# An antibody Fv against an addiction module antidote protein

An aspartate in a short loop between two helices marks the site that this Fv is modelled to occupy on the addiction module antidote protein. Acidic residues cluster around it, and a partly hydrophobic N-terminal segment lies nearby.

Target sequence: MSEKLIPFDMAALLSSDEAISEYLSQVLSDGDTEEIIRALGHIARARGMTHIATESGLGRESLYKALSPGAKPRFDTVLRVIRALGVDLLVQPHAMTR

Starting Fv: VH: EVQLVESGGGLVQPGGSLRLSCAASGFTHSSYHIHWVRQAPGKGLEWVARIKMNRGSARYADSVKGRFTISADTSKNTAYLQMNSLRAEDTAVYYCARVHEEYEPYFTPIFYWGQGTLVTVSS VL: DIQMTQSPSSLSASVGDRVTITCRASQDHPPSIPLLVAWYQQKPGKAPKLLIYWVKNLASGVPSRFSGSGSGTDFTLTISSLQPEDFATYYCQQYFFMPYTFGQGTKVEIK

Predicted structure:
């Protein structure tokens, strides 16, 4: 019999603002574009897609398309989604450990 | 079958350097996170570092920041731990480790461990 | 950083005993932290083996006598009926915040 794995549902693990902030911060620091969009999708599903659409000022259809696998949304769209998630973006210089 | 093989351990004097290797094989798609976890003799497990293989970005435990550098060669599916300015408290078995290939690398536990390689820091 | 503190540090037990090991996370962050906890078994001279992940899920091939529970800062590994092959050292780990951190370990010995 093949090994059985528990299905992974990242959105189910994102139950608090701190969980969301930590996840997004980790992915933003070292994820590629696809990982970042996927992370926003997980967080938007955890918060509620209809709610995020309303708060970002995007239509529901536009939000689903922007966060779909392989999407390349405009930066202003990404910024609207992030603001709707209720988190702050902070910029730090890369440390000399780069 | 997934295998992780560490090498490069040995005896070194305080202040010296050593480079560990972790060769990964048997996975069906890329996993981008390799971890190093160490265990001092008779002691518990301590997470040391992680690298994202495809980007080379790394995170370190405070106890090794500035002295250890983790790197990767994706063409060889190999991660490296360069250990400089070694101290007696760095004496440990060093394990490389990774998540299951089917999971996202964030927020997932370590499924695969190598056999470990012993580093002894002694005068 | 989140410290993980296991209790007890060691215990002696007989085959068939129910064993409970606890792991407590430090509260260096606001109390709404939803920690992700794994449990590992390690026998002398061997690498650790994953037993439980995401607090309560058994890894493949792990006997059902092992169970995990907990929430907030308090987590528990239970072995319902200890078997000869269960004498080992057990570690908890949080893997939600970086850096990942392990408990100091609990050695389970033959009485």
């Amino acid at each position: 019999m093949s090994e059985k794995l528990i299905p992974f549902d990242m959105a189910a693990l994102l139950s608090s603002d701190e969980a969301i902030s930590e996840y997004l911060s980790q992915v933003l620091s070292d994820g590629d574009t696809e990982e970042i969009i996927r992370a926003l999708g997980h967080i938007a599903r955890a918060r509620g897609m209809t709610h995020i659409a309303t708060e970002s000022g995007l239509g529901r259809e536009s939000l689903y398309k922007a966060l779909s696998p392989g999407a390349k949304p405009r930066f202003d769209t990404v910024l609207r989604v992030i603001r709707a998630l209720g988190v702050d973006l902070l910029v730090q210089p890369h440390a000399m450990t780069r | 079958e997934v295998q992780l093989v560490e090498s490069g351990g040995g005896l070194v004097q305080p202040g010296g350097s050593l480079r560990l290797s972790c060769a990964a094989s048997g996975f069906t798609h890329s996993s981008y996170h390799i971890h190093w976890v160490r265990q001092a003799p008779g002691k518990g497990l301590e997470w040391v570092a992680r690298i994202k293989m495809n980007r080379g970005s790394a995170r370190y435990a405070d106890s090794v920041k500035g002295r250890f550098t983790i790197s990767a060669d994706t063409s060889k599916n190999t991660a490296y731990l360069q250990m400089n300015s070694l101290r007696a408290e760095d004496t440990a078995v060093y394990y490389c480790a990774r998540v299951h290939e089917e999971y996202e690398p964030y927020f997932t536990p370590i499924f695969y461990w190598g056999q470990g390689t012993l580093v002894t820091v002694s005068s | 950083d989140i410290q993980m503190t296991q209790s007890p540090s060691s215990l002696s037990a007989s085959v068939g005993d129910r064993v409970t090991i606890t792991c407590r996370a430090s509260q260096d962050h606001p109390p709404s932290i939803p920690l992700l906890v794994a449990w590992y078994q390690q026998k002398p001279g061997k690498a650790p083996k994953l037993l439980i992940y995401w607090v309560k899920n058994l890894a493949s091939g792990v006997p059902s006598r092992f169970s995990g529970s907990g929430s907030g800062t308090d987590f528990t590994l239970t072995i319902s009926s200890l078997q000869p092959e269960d004498f080992a050292t057990y570690y908890c780990q949080q893997y939600f915040f970086m850096p990942y951190t392990f408990g100091q370990g609990t050695k389970v010995e033959i009485k």

All structures and binding outcomes here come from computation, not experiment. Binder residues are marked HC (heavy chain) or LC (light chain) and numbered sequentially along each chain; unmarked residues belong to the target.

Initially, HC CDR-H2 faces that aspartate, Asp30, while CDR-H3 reaches from Leu5 to Arg38. The LC covers Ile6, Phe8 and the helix bearing Glu18 and Glu22. Each mutant is compared with the parent sequence, the best design up to that point.

## The helical face and the acidic loop

The first mutant combines HC E104D/F107L with LC M98V. HC Glu104 pairs with Arg38 but sits near the like-charged Glu35, HC Phe107 packs against Met10 and Tyr23, and LC Met98 grazes Gln26. The computed verdict is a gain, and this becomes the parent sequence. HC Asp104 keeps the salt bridge, clears Glu35 and hydrogen-bonds to Tyr23; HC Leu107 adds Leu13, while LC Val98 makes no steady contact. Less repulsion and a better hydrophobic fit may both contribute.

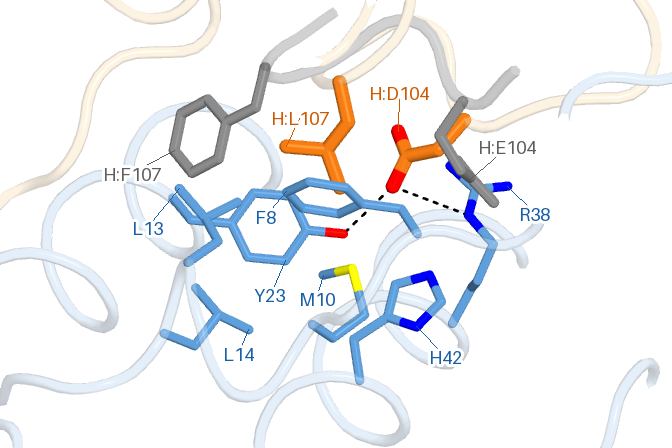
HC F107L and E104D near Met10, Leu13, Tyr23 and Arg38, with old side chains gray, new ones orange and target residues blue. Each close-up shows one of several predicted models, with close polar atoms joined by dashes; only those that persist from model to model count as bonds in the text.

HC H29D/R55T changes a histidine with no steady contact and an arginine that touches Asp30, bonds to the Gly31 backbone and pairs with Asp32. Predicted binding strength is lower than for the parent sequence. HC Thr55 only brushes Asp30, and HC Asp29 engages nothing. A more negative binder probably suits this acidic loop poorly.

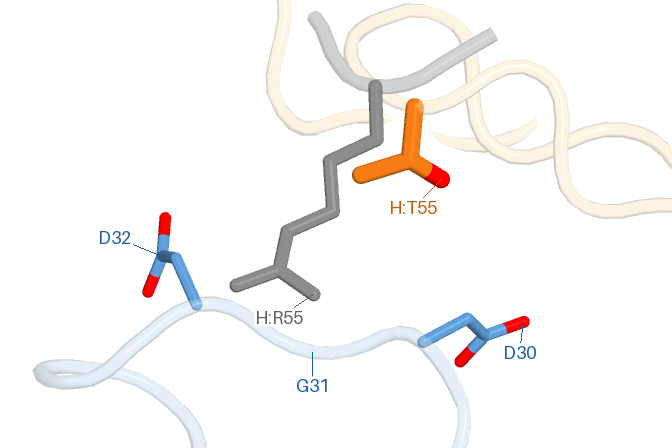
HC R55T beside Asp30, Gly31 and Asp32.

HC P105E is paired with LC Y53F. The proline lies at the fringe of Glu35 and Arg38; the framework tyrosine contacts Leu5 and bonds to the Ile6 backbone. With both mutations, recognition is expected to continue about unaltered. HC Glu105 approaches Glu35 and LC Phe53 packs on Ile6. Salt bridges from HC Arg50 to Asp30 and HC Lys52 to Asp32 disappear, perhaps offset by new hydrogen bonds from HC His33 to Asp30 and HC Tyr103 to Ile6.

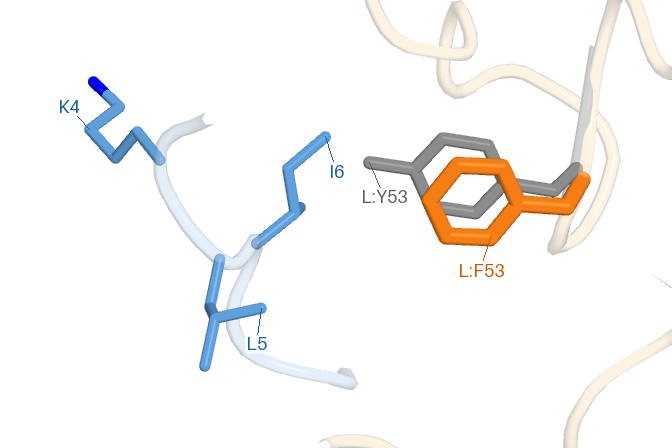
LC Y53F beside Lys4, Leu5 and Ile6.

## CDR-H3 and its neighbours

HC K52L/Y103R/Y106F alters three well-connected residues. HC Lys52 pairs with Asp32 and Glu35, HC Tyr103 packs and hydrogen-bonds at Leu5, and HC Tyr106 rests on Gln26 and Val27 while bonding to Asp30 and Gly31. The modelled verdict is a loss. HC Leu52 and HC Phe106 retain only packing, and HC Arg103 finds no steady partner. The missing polar interactions are a likely cost, though no single mutation can be blamed.

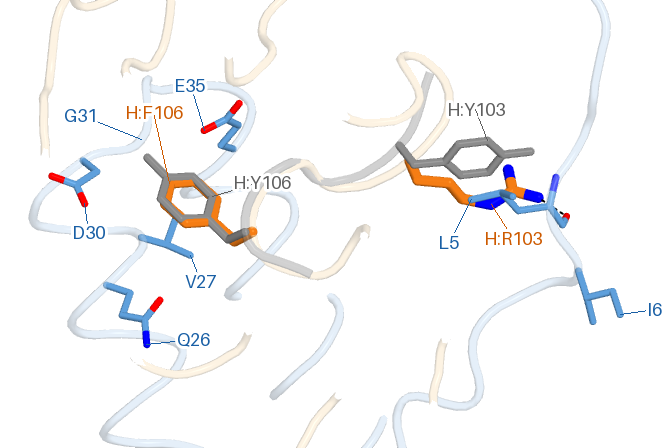
HC Y106F and Y103R with Leu5, Gln26, Val27, Asp30 and Gly31.

HC F111M with LC I33Y replaces residues that pack on Glu3 and on Glu18 and Ala19, respectively. Binding strength seems level with the parent sequence in the prediction. HC Met111 adds Leu5, whereas LC Tyr33 keeps only Glu18. These small changes in packing may cancel.

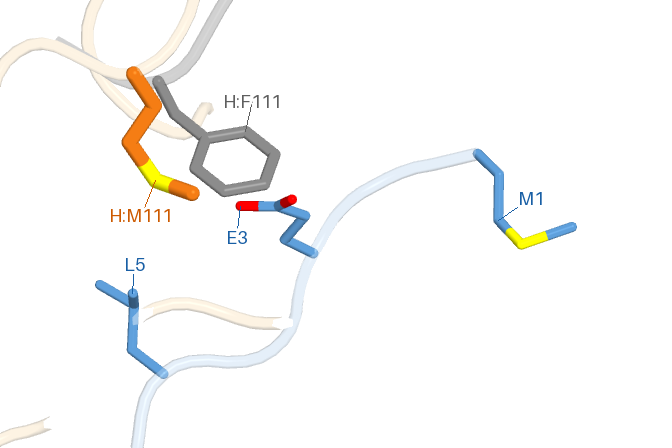
HC F111M near Met1, Glu3 and Leu5.

HC Y106F/F111Y removes the hydroxyl that bonds to Asp30 and Gly31 and adds one to the ring lying against Glu3. Recognition is predicted to deteriorate. HC Phe106 still packs in place without those bonds, and HC Ser31 and HC Lys52 lose their links to Asp32. HC Tyr111 bonds to Glu3 and touches Leu5, apparently too little compensation. Both Y106F mutants thus suggest that the hydroxyl matters.

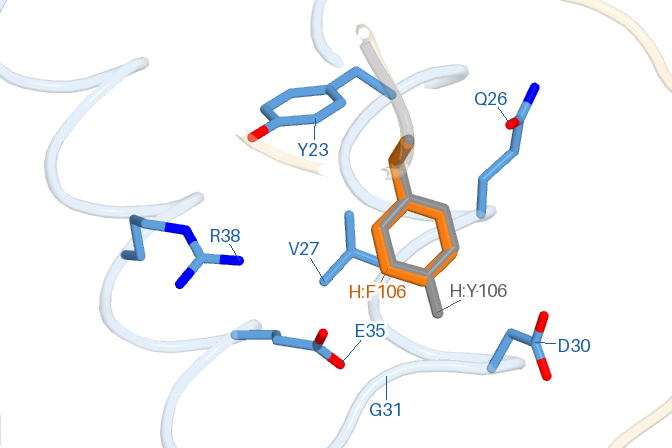
HC Y106F among Gln26, Val27, Asp30 and Gly31.

In HC S57D/Y103D/P105Y, the outgoing serine hydrogen-bonds to Asp30, the tyrosine holds Leu5, and the proline skirts Glu35 and Arg38. The computed verdict is a large loss. HC Asp57 places a negative charge against Asp30. HC Asp103 leaves Leu5 and makes a backbone hydrogen bond to Arg38, while HC Tyr105 takes over the Leu5 packing. Repulsion and a rearranged CDR-H3 are plausible causes.

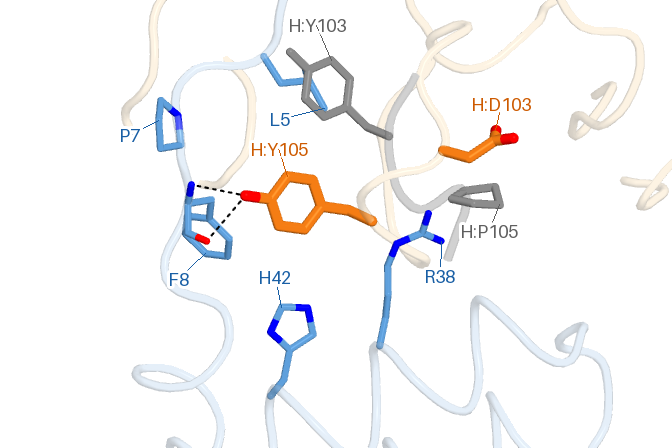
HC P105Y and Y103D near Leu5, Phe8 and Arg38, with the old binder laid onto the new pose.

HC E102S/T108S replaces a glutamate paired with Lys4 and a threonine in marginal contact with Leu5. Predicted binding strength is higher, making this the new parent sequence. The salt bridge goes, but HC Ser102 forms a backbone-to-backbone hydrogen bond with Leu5; HC Ser108 has no steady contact. Smaller side chains may let CDR-H3 lie closer along the target's N-terminal segment.

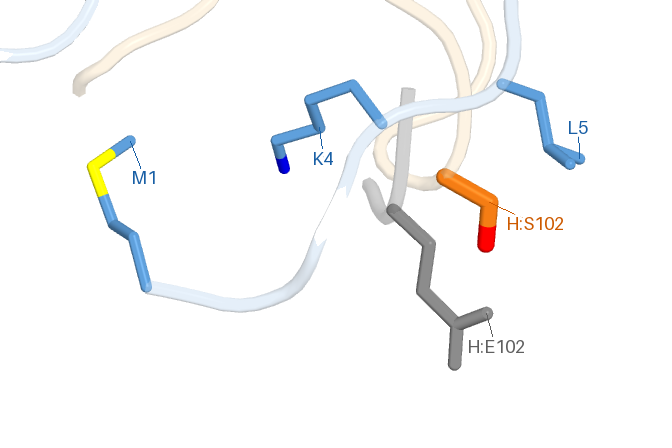
HC E102S beside Met1, Lys4 and Leu5.

## Gln26 and the loop from Asp30 to Asp32

HC R50F with LC Y100S changes two residues that hydrogen-bond to Gln26, the arginine also pairing with Asp30. Should both be made, recognition is expected to deteriorate sharply. Neither replacement holds a steady contact. Phenylalanine cannot supply the polar bonds and serine is probably too short, leaving Gln26 without either partner.

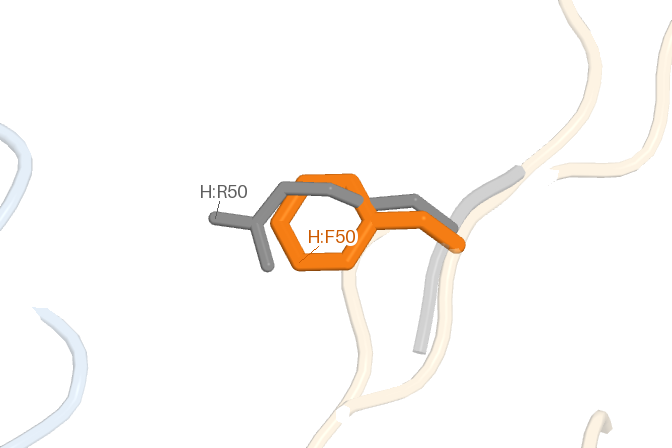
HC R50F, with the old binder laid onto the new pose and no target residue close enough to be drawn.

HC R55K/D104S exchanges an arginine that now packs on Asp30 and an aspartate that pairs with Arg38 and bonds to Leu5 through its backbone. The modelled verdict is neutral, and the parent sequence stays. HC Lys55 bonds to the Gly31 backbone and touches Asp32, while HC Ser104 loses both interactions. HC Ser31 switches from Asp32 to Arg38, which, together with the retained positive charge, may explain the tolerance.

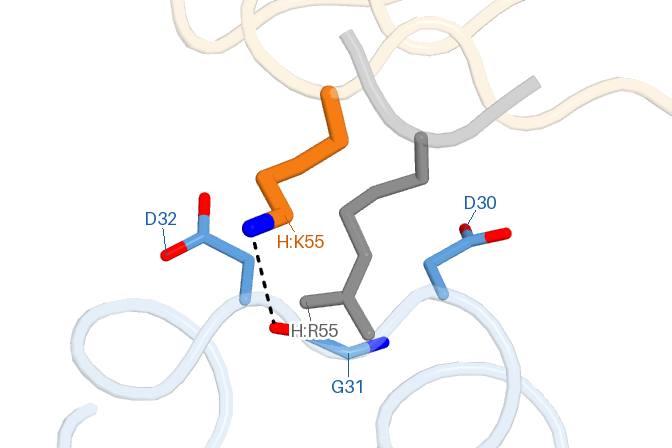
HC R55K beside Asp30, Gly31 and Asp32.

HC S31T/R55F alters a serine bonded to Asp32 and the same arginine on Asp30. Computed binding strength falls below that of the parent sequence. HC Phe55 spreads across Asp30, Gly31 and Asp32, but HC Thr31 loses the hydrogen bond and HC Asp104 its salt bridge to Arg38. Aromatic packing seems a poor substitute for polar contacts here.

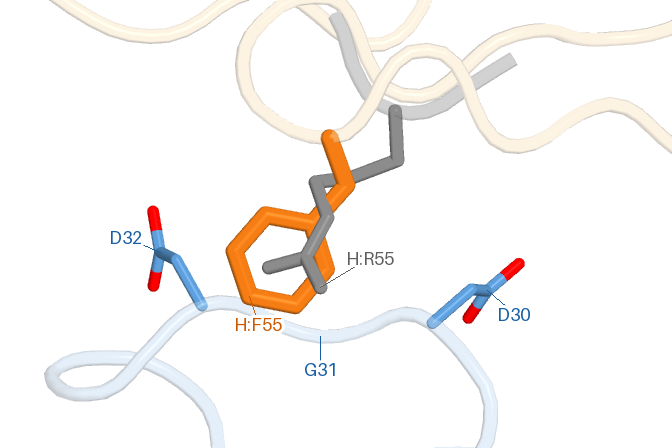
HC R55F against Asp30, Gly31 and Asp32.

HC N54S/Y103F changes an asparagine bonded to Asp32 and the tyrosine on Leu5. With these mutations, recognition is predicted to weaken. HC Phe103 preserves the packing, whereas HC Ser54 scarcely reaches Asp32. That lost bond is the more visible explanation, although the tyrosine hydroxyl may also count.

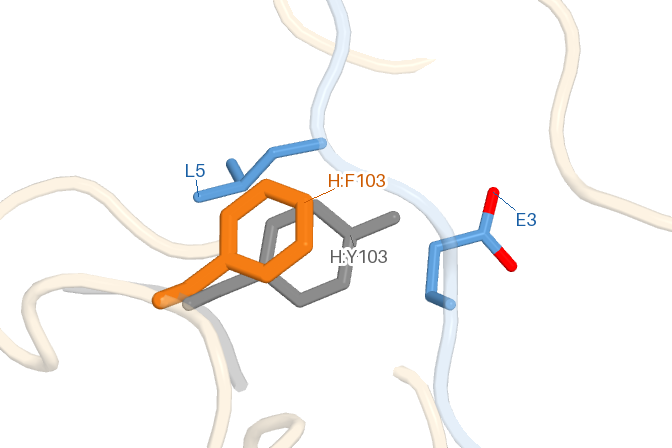
HC Y103F near Glu3 and Leu5.

HC R55S/Y106R replaces the arginine on Asp30 and the tyrosine that spans Tyr23, Gln26 and Val27 while bonding to Asp30 and Gly31. The computed verdict is a loss. HC Arg106 pairs with Asp30 and Glu35, but of the old packing keeps only Val27. HC Ser55 falls out of contact, and HC Ser31 and HC Asn54 release Asp32. Added salt bridges evidently need not outweigh lost packing and hydrogen bonds.

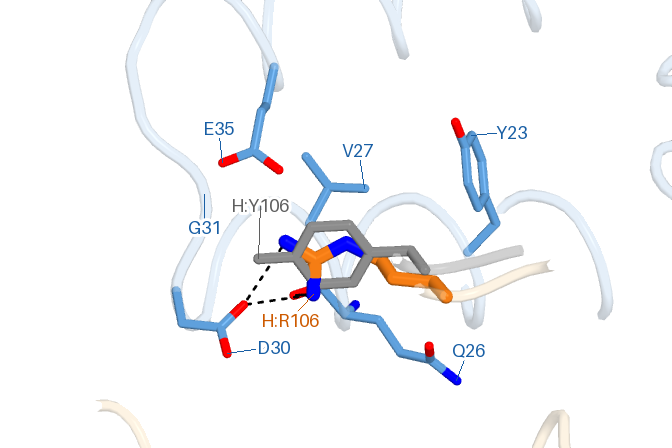
HC Y106R among Tyr23, Val27, Asp30 and Glu35.

## Phe8, Ser29 and the N-terminal backbone

HC S57A with LC N57Y changes a serine bonded to Asp30 and a CDR-L2 asparagine with no steady contact. Predicted binding strength exceeds that of the parent sequence, and both mutations are carried forward. LC Tyr57 packs on Phe8. HC Ala57 gives up its hydrogen bond, but HC Lys52 gains one to the Asp30 backbone, and HC Thr69 meets Thr97. The new aromatic contact is a plausible contributor, though it is not tested alone.

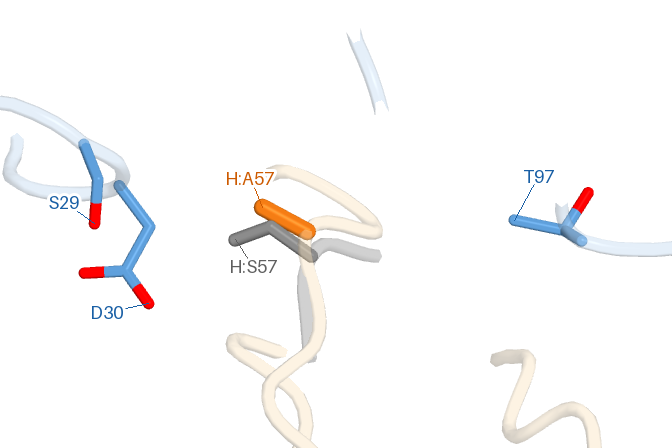
HC S57A near Ser29, Asp30 and Thr97.

HC R59S with LC F97Y replaces an arginine bonded to Ser29 and a phenylalanine lying on Ala19 and Glu22. Should both be made, recognition is expected to decline steeply. HC Ser59 loses contact and LC Tyr97 keeps only Glu22. Farther away, HC Glu101 and HC Ser102 lose their backbone bonds to Lys4 and Leu5, suggesting that the disturbance spreads across the interface.

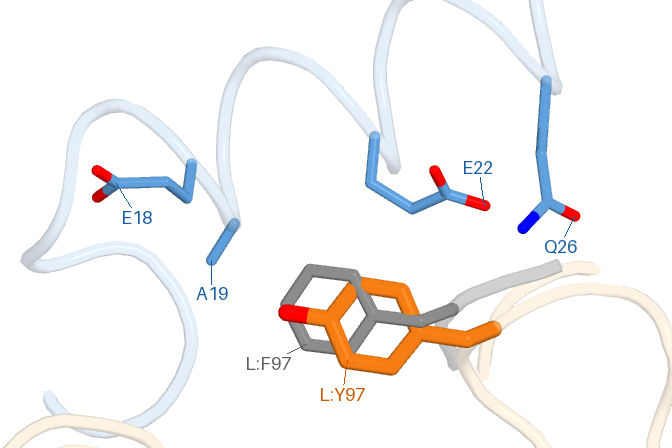
LC F97Y near Glu18, Ala19, Glu22 and Gln26.

HC S31K with LC Y57R puts basic residues in place of the serine bonded to Asp32 and the tyrosine on Phe8. The modelled verdict is a loss. HC Lys31 forms a salt bridge with Asp32, but LC Arg57 leaves Phe8 and only skims Glu3 and Lys4. This fits the inference that covering Phe8 is useful.

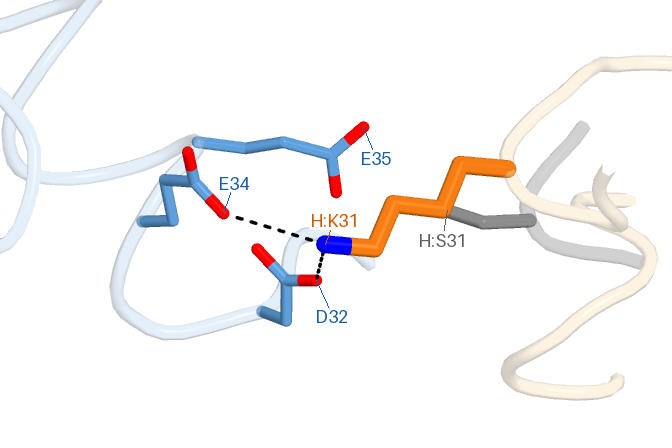
HC S31K near Asp32, Glu34 and Glu35.

HC R59S/S102M with LC W54Y alters the arginine on Ser29, the serine whose backbone pairs with Leu5, and a tryptophan covering Leu5, Ile6 and Pro7. Predicted binding strength is far lower than for the parent sequence. The pose shifts: HC Ser59 makes no steady contact, LC Tyr54 moves to Phe8, and the backbone bonds from HC Glu101, HC Met102 and HC Asp104 are absent. Any of the three could be responsible, though R59S has now accompanied large losses twice.

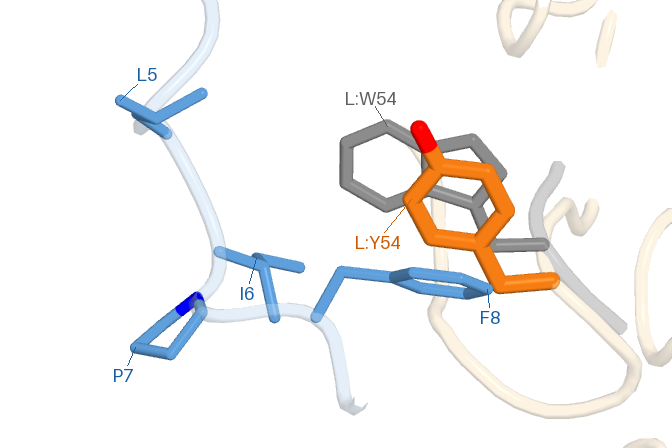
LC W54Y beside Leu5, Ile6, Pro7 and Phe8.

HC S102V with LC Y100I changes that same serine and a tyrosine now only lightly touching Gln26. Recognition is predicted to deteriorate greatly. HC Val102 packs on Leu5 without the backbone bond, and LC Ile100 has no steady contact. HC Glu101 releases Lys4, and HC Arg50 loses its salt bridge to Asp30. Bulk at HC position 102 may obstruct backbone pairing, and the LC tyrosine may support neighbouring residues more than its own contacts reveal.

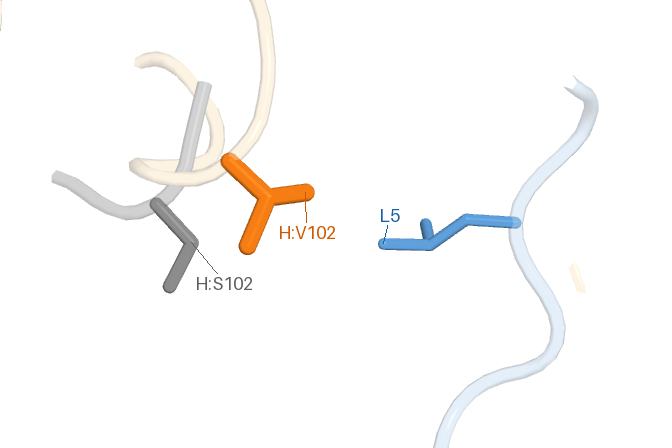
HC S102V beside Leu5.

## The resulting interface

The best design carries HC S57A/E102S/E104D/F107L/T108S and LC N57Y/M98V. It is predicted to bind far better than the starting Fv, with a confidently modelled interface.

Final Fv: VH: EVQLVESGGGLVQPGGSLRLSCAASGFTHSSYHIHWVRQAPGKGLEWVARIKMNRGAARYADSVKGRFTISADTSKNTAYLQMNSLRAEDTAVYYCARVHESYDPYLSPIFYWGQGTLVTVSS VL: DIQMTQSPSSLSASVGDRVTITCRASQDHPPSIPLLVAWYQQKPGKAPKLLIYWVKYLASGVPSRFSGSGSGTDFTLTISSLQPEDFATYYCQQYFFVPYTFGQGTKVEIK

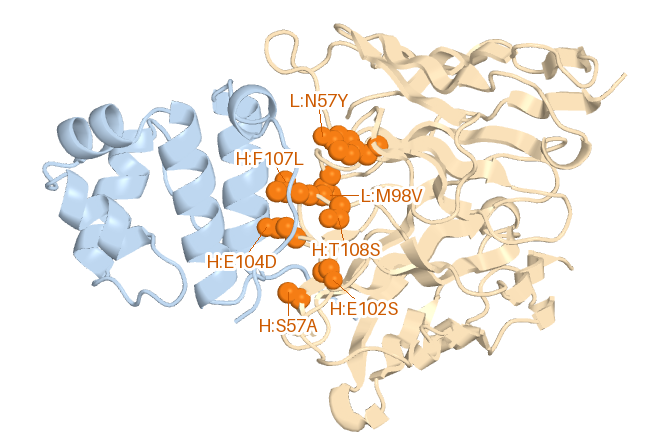
The final complex, with the target pale blue, the binder pale orange and side chains that differ from the start shown as orange spheres.

Because mutations come in groups, preferences at single positions remain inferences. Around Asp30, Asp32 and Glu35, the predictions favor positive charge and hydrogen-bond donors: HC Arg50, HC Lys52, arginine or lysine at HC position 55, HC Ser31 and HC Asn54. HC Tyr106 supplies both a ring for the adjoining helix and a hydroxyl for the loop. HC Arg59 on Ser29 and LC Tyr100 near Gln26 appear worth keeping.

Along the N-terminal segment, they favor backbone pairing with Lys4 and Leu5, with a small serine at HC position 102. Hydrophobic cover comes from HC Tyr103 on Leu5, LC Trp54 on Leu5 through Pro7, LC Tyr57 on Phe8, HC Leu107 on Met10 and Tyr23, and LC Phe96 and LC Phe97 on Ala19 and Glu22. HC Asp104 suits Arg38, although its salt bridge appears dispensable.

The predictions disfavor an added carboxylate against Asp30, uncharged replacements for the basic CDR-H2 residues, larger hydrophobic side chains at HC position 102, and trading well-packed aromatic rings for charged groups.